Mutational analysis of a nanobody against the flagellar protein FlbD

The target is the flagellar protein FlbD.

Target sequence: MITLTKLNNKEFTLNAIYIEQVESFPDTTITLTNGKKFVVKETEEDVQVKVLEFYQKINLLGLR

Starting nanobody, numbered sequentially along the chain: QWQLVESGGGLVQAGGSLRLSCTASGFTGRLYVMGWYRQTAGNEREWVAFIIMKIMIVYADSVKGRFTISRDNAKNTVYLQMNSLKPEDTAVYYCATRLVEDDEYRLYWGQGTPVTVSS

Here is the predicted structure of the unmutated complex.
């Protein structure tokens, strides 16, 4: 799970396994594999860091 | 029944190049997370490079700048272009993938393709 912030400053959690794409328009838009979209305050790079940490945690990208 | 078929391994001189291929078949749905692990003798498998959805491509520090991962979605094929090979890159290279929306996070593995880099 990763924590993100909507433009109204409300935080929410999202299972990063379902994130398909992250784009800026200029606000960061997260597209899920089912087509659902979220607009968040985090930058595209911030979201990428959180996604990387998620994949490390589930042992896909372990340090070794 | 699903299949991951690796090819392109072999013997190469240090400083040389190889291109590995992995073709996926028989999976239900799209394969958005695909990449490579390797295993050297006496060690655990270590990840090498992955394409993660449309979000990013990641490389292990030991291969950055020398290896390039790419994907041909029409062929369900992922490639690993390995340049400037070193004896330390000698390993069995395994293709790996994860099904979209598998919340059990299951990873599927190929049989491996051996790569030997001689000095």
């Amino acid at each position: 799970m990763i924590t993100l912030t909507k433009l109204n400053n409300k935080e929410f959690t999202l299972n990063a396994i379902y994130i398909e794409q992250v784009e800026s328009f200029p606000d960061t838009t997260i597209t899920l594999t089912n087509g659902k979209k979220f607009v968040v305050k985090e930058t595209e790079e911030d979201v990428q860091v959180k996604v990387l940490e998620f994949y490390q945690k589930i042992n896909l990208l372990g340090l070794r | 029944q699903w299949q991951l078929v690796e090819s392109g391994g072999g013997l190469v001189q240090a400083g040389g190049s190889l291109r590995l291929s992995c073709t996926a078949s028989g999976f239900t749905g799209r394969l958005y997370v695909m990449g490579w692990y390797r295993q050297t003798a006496g060690n655990e498998r270590e990840w090498v490079a992955f394409i993660i959805m449309k979000i990013m491509i990641v490389y292990a520090d030991s291969v950055k700048g020398r290896f390039t991962i790419s994907r041909d979605n029409a062929k369900n094929t992922v490639y690993l272009q390995m340049n400037s090979l070193k004896p330390e890159d000698t390993a069995v290279y395994y293709c790996a993938t994860r099904l979209v929306e598998d919340d059990e996070y299951r990873l599927y593995w190929g049989q491996g393709t051996p790569v030997t880099v001689s000095s």

All structures and binding outcomes described here are computed, and none is measured in an experiment.

Candidate 1 carries Leu99→Gln in the nanobody's CDR3 and is expected to hurt binding relative to the starting design, which serves as the reference. Neither leucine nor glutamine makes lasting contact with FlbD. The neighboring Val100 gains packing against target Ile17, so the contacts do not explain the decline.

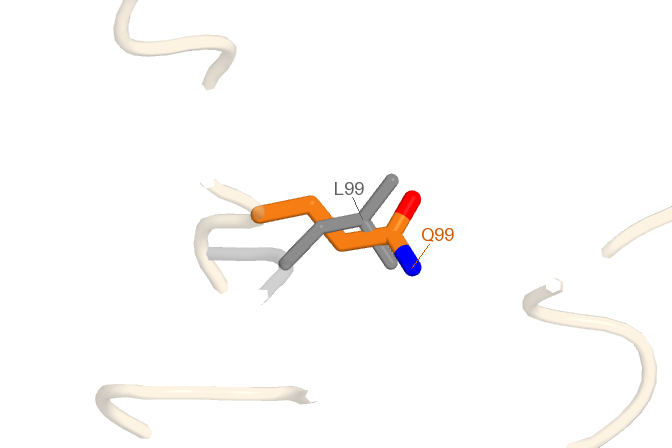
Leu99→Gln, with the old side chain in gray and the new one in orange; target residues, blue in the close-ups, are too distant to appear here. Throughout, dashed lines are the polar contacts of just the one model drawn; the text goes by what most predictions agree on, which may be fewer bonds.

Candidate 2, Val58→Thr in CDR2, is predicted to be severely damaging. Valine only grazes Leu52 in a target helix, yet with threonine the model finds no reliable binding position. The two side chains are nearly the same size, which suggests that the difficulty lies in placing a hydroxyl in nonpolar surroundings.

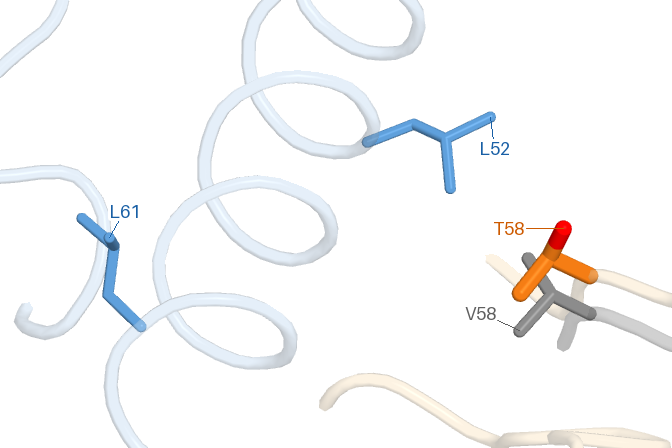
Val58→Thr beside target Leu52 and Leu61.

Candidate 3 combines Leu99→Gln/Val100→Leu/Leu107→Tyr in CDR3 and is predicted to be advantageous. Leu107 had no stable partner, whereas Tyr107 hydrogen-bonds to the backbone of Asn59 in a target loop. Gln99 now brushes target Leu60, and position 100 trades packing on target Thr33 for a light touch on Ile17.

The nanobody also shifts, bringing its Arg30, Tyr32 and Val33 against target Thr33, Leu60 and Leu61, respectively. Its Met56 leaves target Val51, and its Tyr105 loses a hydrogen bond to target Asn15. A better hold on the loop plausibly outweighs these losses, although no single mutation can be credited. All three are carried forward in the new reference.

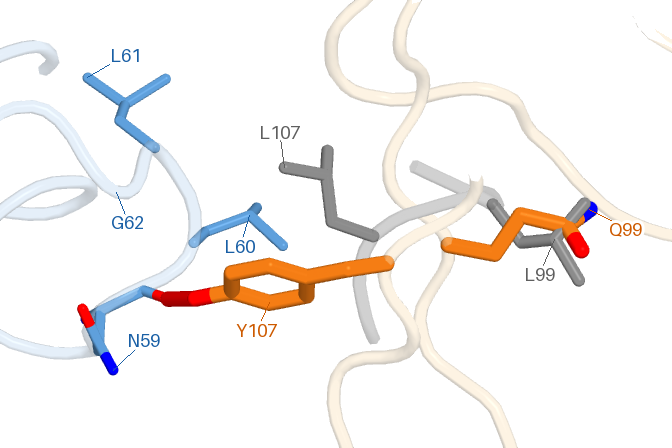
Leu107→Tyr and Leu99→Gln with target Asn59, Leu60, Leu61 and Gly62, the old binder superimposed on the new pose.

In candidate 4, Ile55→His in CDR2 is expected to hurt greatly. Isoleucine nestles among target Ile19, Glu20, Val22 and Val51, while its backbone hydrogen-bonds to target Gln48. The histidine variant cannot be placed with confidence, probably because a flat, polar ring fits poorly in this largely aliphatic site.

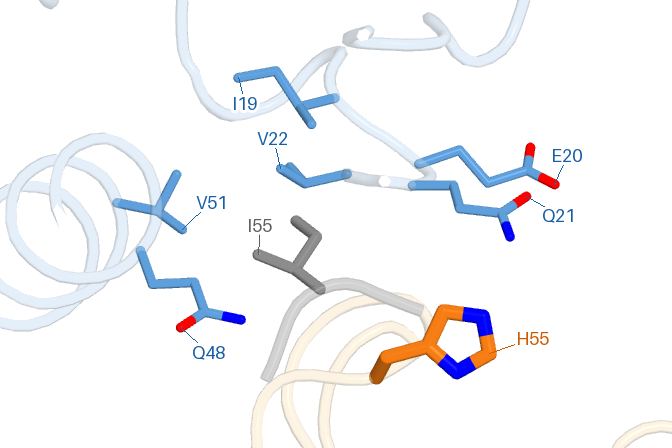
Ile55→His laid onto the earlier pose, among target Ile19, Glu20, Gln21, Val22, Gln48 and Val51.

Candidate 5, Tyr32→Val/Arg98→Asn/Tyr105→Trp, is predicted to be highly damaging. In CDR1, position 32 exchanges target Ile17 and Leu60 for Tyr55. In CDR3, Asn98 and Trp105 still meet target Leu60, but position 105 loses target Ile58. The nanobody's Phe50 gains target Leu61, while its Val33 loses target Tyr55 and its Arg30 and Lys54 lose their salt bridges to target Glu20. The disturbance thus spreads well beyond the mutated sites.

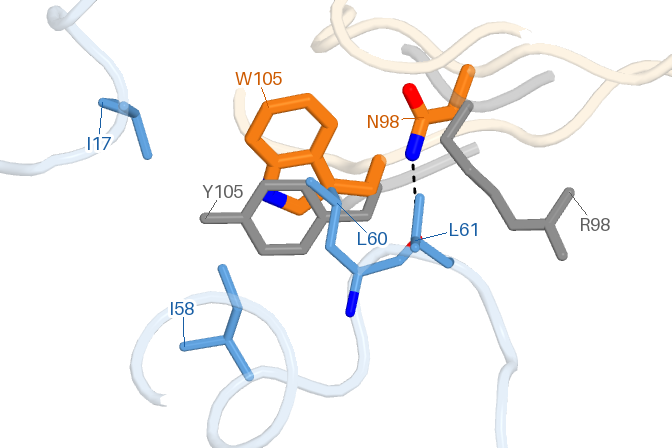
Tyr105→Trp and Arg98→Asn near target Ile17, Ile58, Leu60 and Leu61.

For candidate 6, Val33→Gly/Met56→Leu/Arg98→Tyr, the prediction is severe damage. In the reference, Val33 rests against target Tyr55, Leu60 and Leu61, Met56 against target Gln48 and Leu52, and Arg98 against target Leu60. The variant yields no dependable complex. Glycine may leave a hydrophobic gap, but its effect cannot be separated from those of the other mutations.

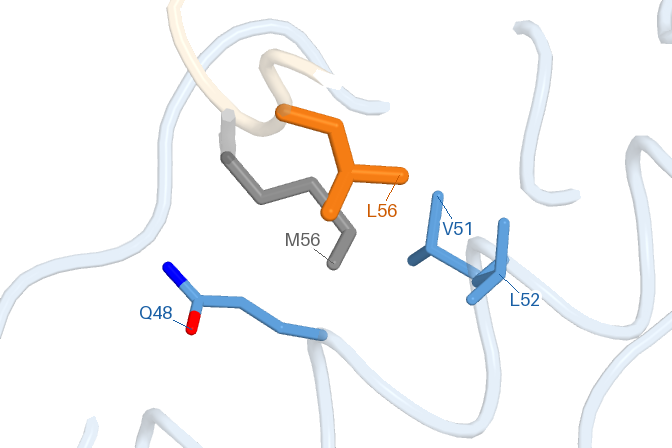
Met56→Leu beside target Gln48, Val51 and Leu52.

Candidate 7 carries Arg98→Asn alone and is expected to hurt substantially. Arginine lies against target Leu60, whereas asparagine has no persistent partner, presumably because it is too short. The nanobody's Tyr32 also loses target Leu60, and its Phe50 exchanges target Leu63 for Leu61. This mutation could therefore account for much of the decline in candidate 5.

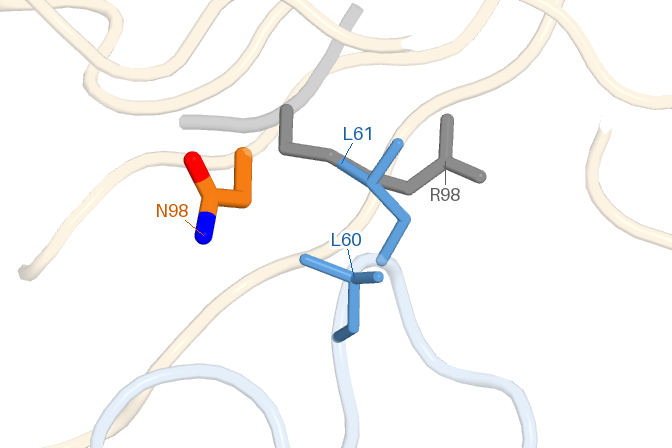
Arg98→Asn with target Leu60 and Leu61.

Candidate 8, Leu31→Ile in CDR1, is expected to help. Neither isomer engages FlbD steadily, although the nanobody's Ile55 gains packing on target Gln21. Branching closer to the backbone may adjust the CDR1 loop, but the contacts offer no direct explanation. Ile31 becomes part of the reference.

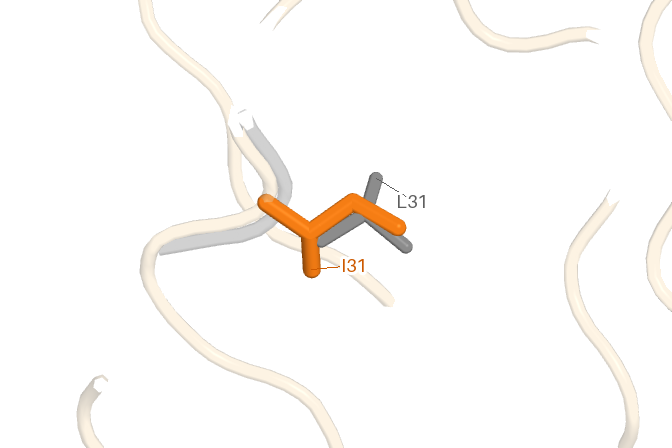
Leu31→Ile, with no target residue near enough to be drawn.

Ile52→Tyr in CDR2, candidate 9, is predicted to be very damaging. Isoleucine packs against the helical target residue Tyr55, and with the substitution no convincing binding position emerges. A likely reading is that the space beside the helix cannot accommodate a long, rigid phenol side chain.

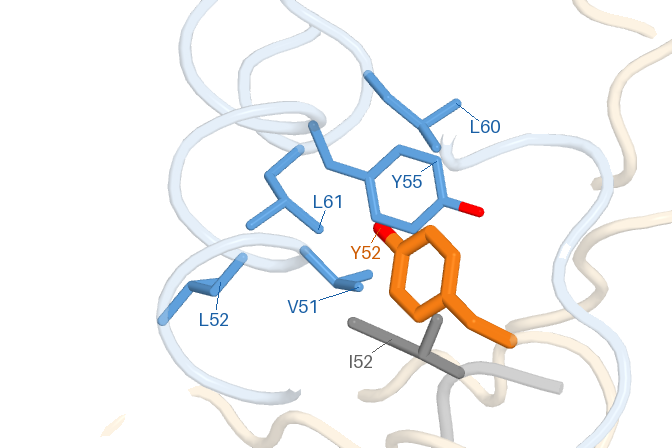
Ile52→Tyr among target Val51, Leu52, Tyr55, Leu60 and Leu61.

Candidate 10, Gln99→Met, is predicted to be tolerated, with essentially no change. Both side chains only skim target Leu60, so exchanging an amide for a thioether seems to matter little at this peripheral site. The reference keeps Gln99.

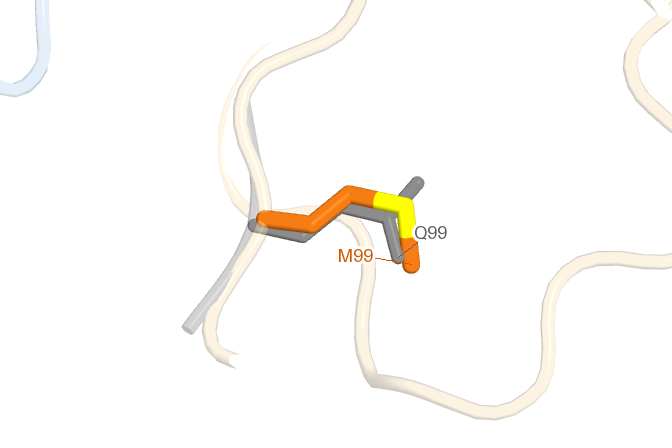
Gln99→Met, with no target residue within drawing distance.

Candidate 11 joins Ile52→Leu/Met56→His/Tyr107→Ser and is expected to hurt badly. In the reference, Ile52 contacts target Tyr55, Met56 contacts target Gln48 and Leu52, and Tyr107 bonds to the backbone of target Asn59 while leaning on Leu60. The variant has no trustworthy placement. Its fit to both helix and loop may suffer, but each mutation's share is unknown.

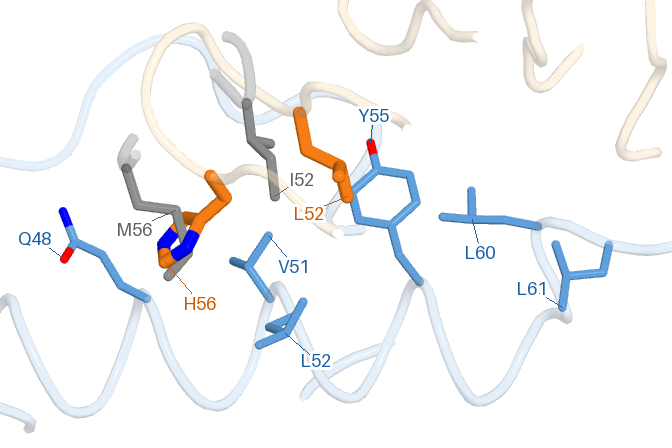
Ile52→Leu and Met56→His with target Gln48, Val51, Leu52, Tyr55, Leu60 and Leu61.

In candidate 12, Tyr105→Phe is predicted to be damaging. Phenylalanine preserves the packing on target Ile58 and Leu60 and adds Ile17. The tyrosine hydroxyl appears to contribute something, although these contacts do not reveal what.

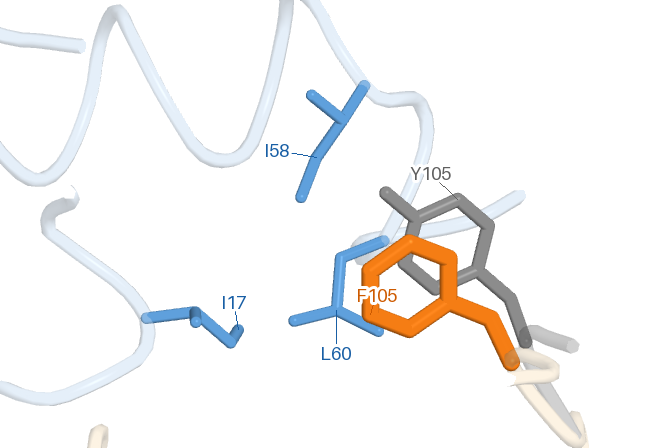
Tyr105→Phe beside target Ile17, Ile58 and Leu60.

Candidate 13, Lys54→His in CDR2, is expected to hurt. Both residues form a backbone-to-backbone hydrogen bond with Glu20 in a target strand and lie against the adjacent Gln21. Charge may be the difference: lysine forms a salt bridge with target Glu20 in some of the modelled complexes, and the shorter, mostly neutral histidine would complement that carboxylate less well.

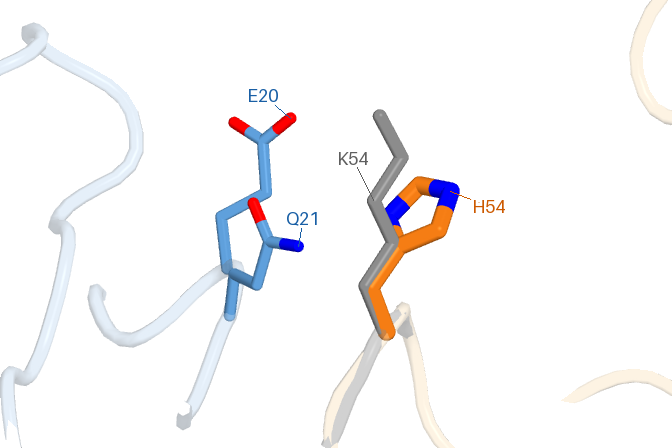
Lys54→His alongside target Glu20 and Gln21.

With candidate 14, Phe50→Leu in CDR2 is predicted to be advantageous. Phenylalanine contacts target Leu61 and Leu63, whereas leucine keeps only Leu61. Meanwhile, the nanobody's Val58 comes to rest on target Leu52, suggesting that the smaller side chain lets CDR2 settle against the helix. Leu50 is retained in the new reference.

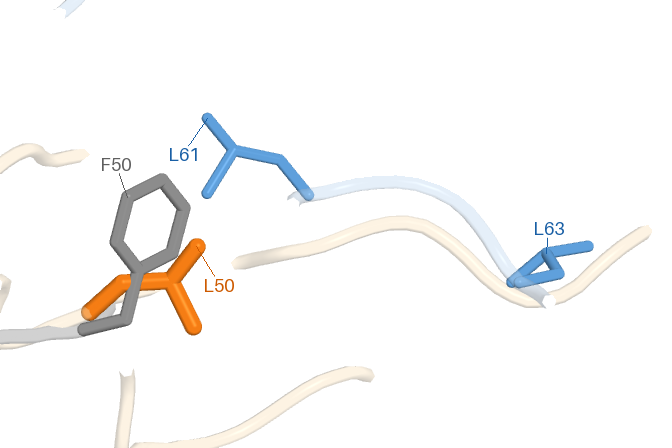
Phe50→Leu next to target Leu61 and Leu63.

Candidate 15, Arg30→Lys/Arg98→Lys/Tyr107→His, is predicted to be strongly damaging. Lys30 keeps the salt bridge to target Glu20 but loses Thr33. Lys98 preserves arginine's hydrogen bonds to the backbone of target Leu60 and Gly62 and adds packing on Leu61. His107 loses tyrosine's bond to target Asn59 and its packing on Leu60 and Arg64, merely grazing the loop.

Elsewhere, the nanobody's Tyr32 gains hydrogen bonds to target Tyr55 and the backbone of Ala16 and Ile17, while its Val33 parts from target Tyr55, Leu60 and Leu61. The new polar contacts apparently cannot make up for the lost packing.

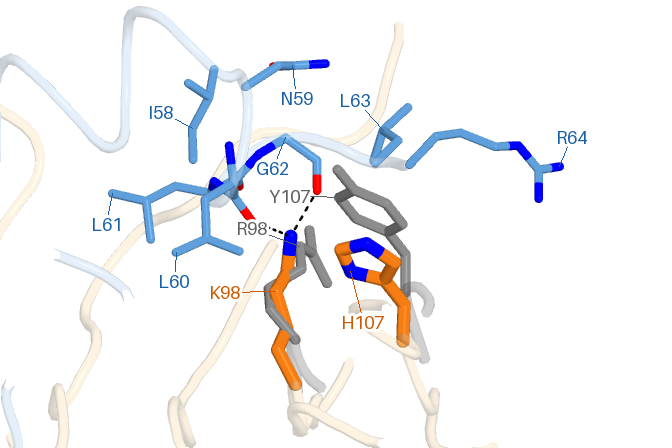
Tyr107→His and Arg98→Lys along target residues Ile58 through Arg64.

Candidate 16 carries Arg30→Leu/Met53→Lys/Arg98→Phe and is expected to hurt greatly. Leu30 gives up target Glu20 and Thr33. Phe98 lies against target Ile17 and Leu60 but cannot donate arginine's hydrogen bonds. Lys53, like methionine, contacts target Glu20, and it adds bonds to the backbone of Ile17 and Ile19. The nanobody's Trp47 replaces its Tyr37 against target Leu63, while its Val33 and Val58 lose target Leu60 and Leu52, respectively. Losing the arginines probably outweighs any gain at position 53.

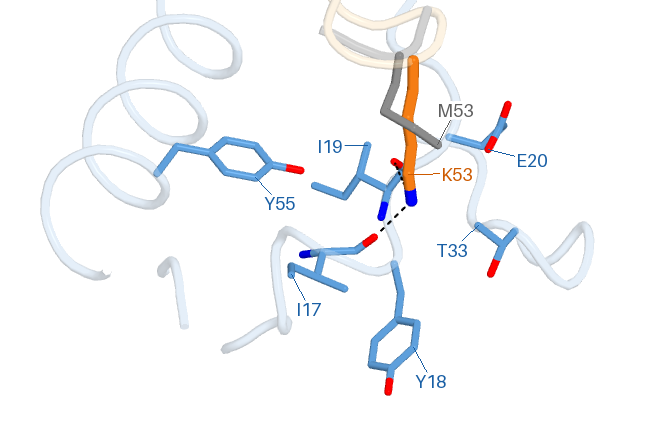
Met53→Lys with target Ile17, Tyr18, Ile19, Glu20, Thr33 and Tyr55.

Arg30→Tyr/Tyr32→Ser/Tyr105→Gly, candidate 17, is predicted to be severely damaging. Tyr30 replaces the salt bridge to target Glu20 with a hydrogen bond and packing. Ser32 loses target Ile17 and Leu60, and Gly105 loses target Ile58 and scarcely reaches Leu60. The nanobody's Met53, Lys54 and Leu100 gain packing on target Ile19, Glu20 and Tyr18, respectively, but its Val33 leaves target Leu60 and its Arg98 loses its bonds to the loop. Removing both aromatic rings plausibly dismantles the enclosure around target Leu60.

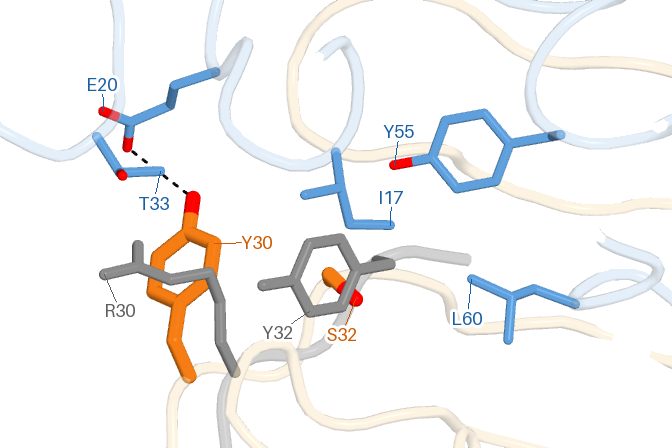
Arg30→Tyr and Tyr32→Ser near target Ile17, Glu20, Thr33, Tyr55 and Leu60.

Candidate 18 has Arg98→Phe alone, which is expected to hurt substantially. The ring contacts target Ile17, Tyr55 and Leu60, but the hydrogen bonds to the backbone of Leu60 and Gly62 disappear. The nanobody's Tyr37 and Tyr107 also lose target Leu63 and Arg64, respectively. Together with the asparagine variant, this suggests that position 98 needs both reach and hydrogen-bond donors.

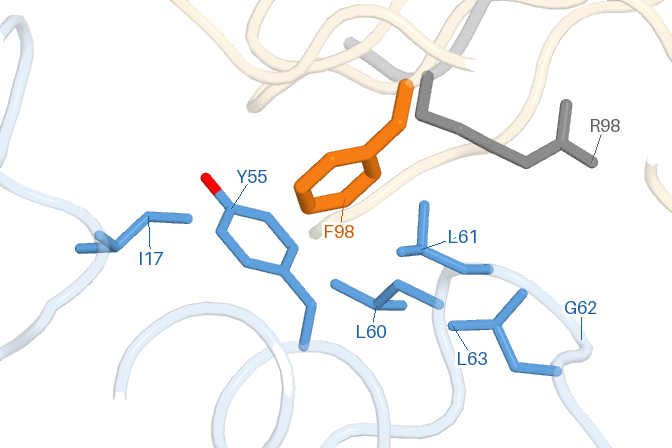
Arg98→Phe among target Ile17, Tyr55 and Leu60 through Leu63.

Candidate 19, Val58→Glu, is predicted to be highly damaging. Glutamate still lies against target Leu52, but the nanobody's Val33 loses target Leu60, and its Tyr37 and Arg98 lose hydrogen bonds to the backbone of target Leu61 and Gly62, respectively. As with threonine, a polar group seems poorly suited to this spot beside a leucine.

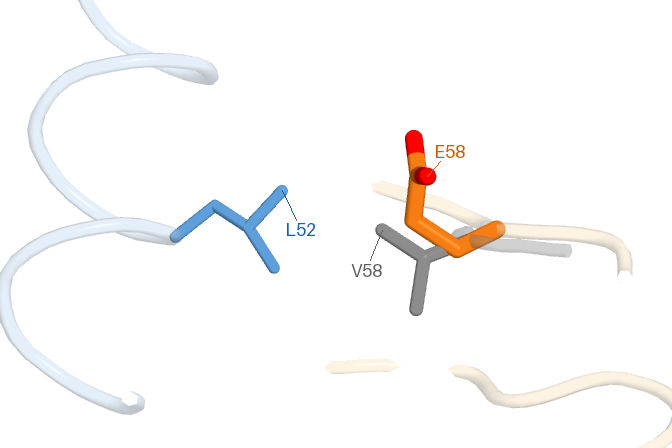
Val58→Glu against target Leu52.

The best design overall is candidate 14, which carries Leu31→Ile/Phe50→Leu/Leu99→Gln/Val100→Leu/Leu107→Tyr. It is predicted to be far better than the starting nanobody, and its interface is modelled with confidence.

Final sequence: QWQLVESGGGLVQAGGSLRLSCTASGFTGRIYVMGWYRQTAGNEREWVALIIMKIMIVYADSVKGRFTISRDNAKNTVYLQMNSLKPEDTAVYYCATRQLEDDEYRYYWGQGTPVTVSS

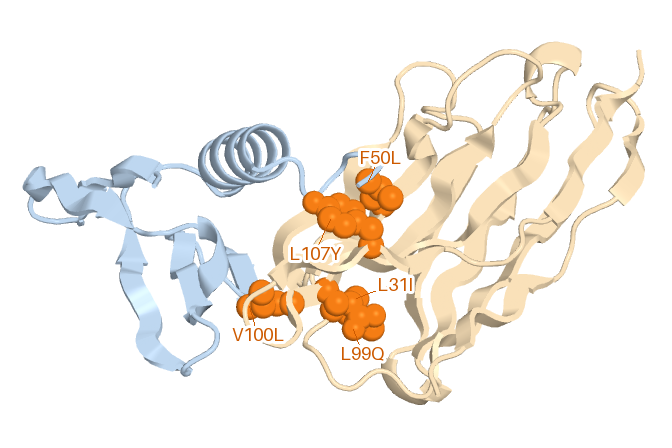
The whole final complex, with FlbD in pale blue, the nanobody in pale orange and the side chains that differ from the start as orange spheres.

The predictions favor a binder that holds the FlbD loop from Asn59 to Arg64 by both its backbone and its side chains. The nanobody's Arg98, Tyr107 and framework Tyr37 supply the hydrogen bonds. Its Tyr32, Val33 and Tyr105 surround target Leu60, its Leu50 meets target Leu61, and its Trp109 meets target Leu63. Arginine is preferred at position 98, tyrosine over phenylalanine at 105, and leucine over phenylalanine at 50.

Along the target helix bearing Gln48, Val51, Leu52 and Tyr55, the models favor nonpolar, nonaromatic binder residues: Ile52, Ile55, Met56 and Val58. Near target Glu20 they favor positive charge, supplied by the binder's Arg30 and Lys54, with Lys54 also pairing with the strand backbone. Away from direct contact, isoleucine is preferred to leucine at binder position 31, while position 99 accepts glutamine or methionine about equally.

The changes predicted to be worth avoiding are polar side chains at binder positions 55 and 58, a bulky ring at 52, histidine at 54, and a short or aromatic residue at 98. Shrinking positions 32, 33, 105 or 107 also looks unfavorable, although that evidence comes only from combined mutations.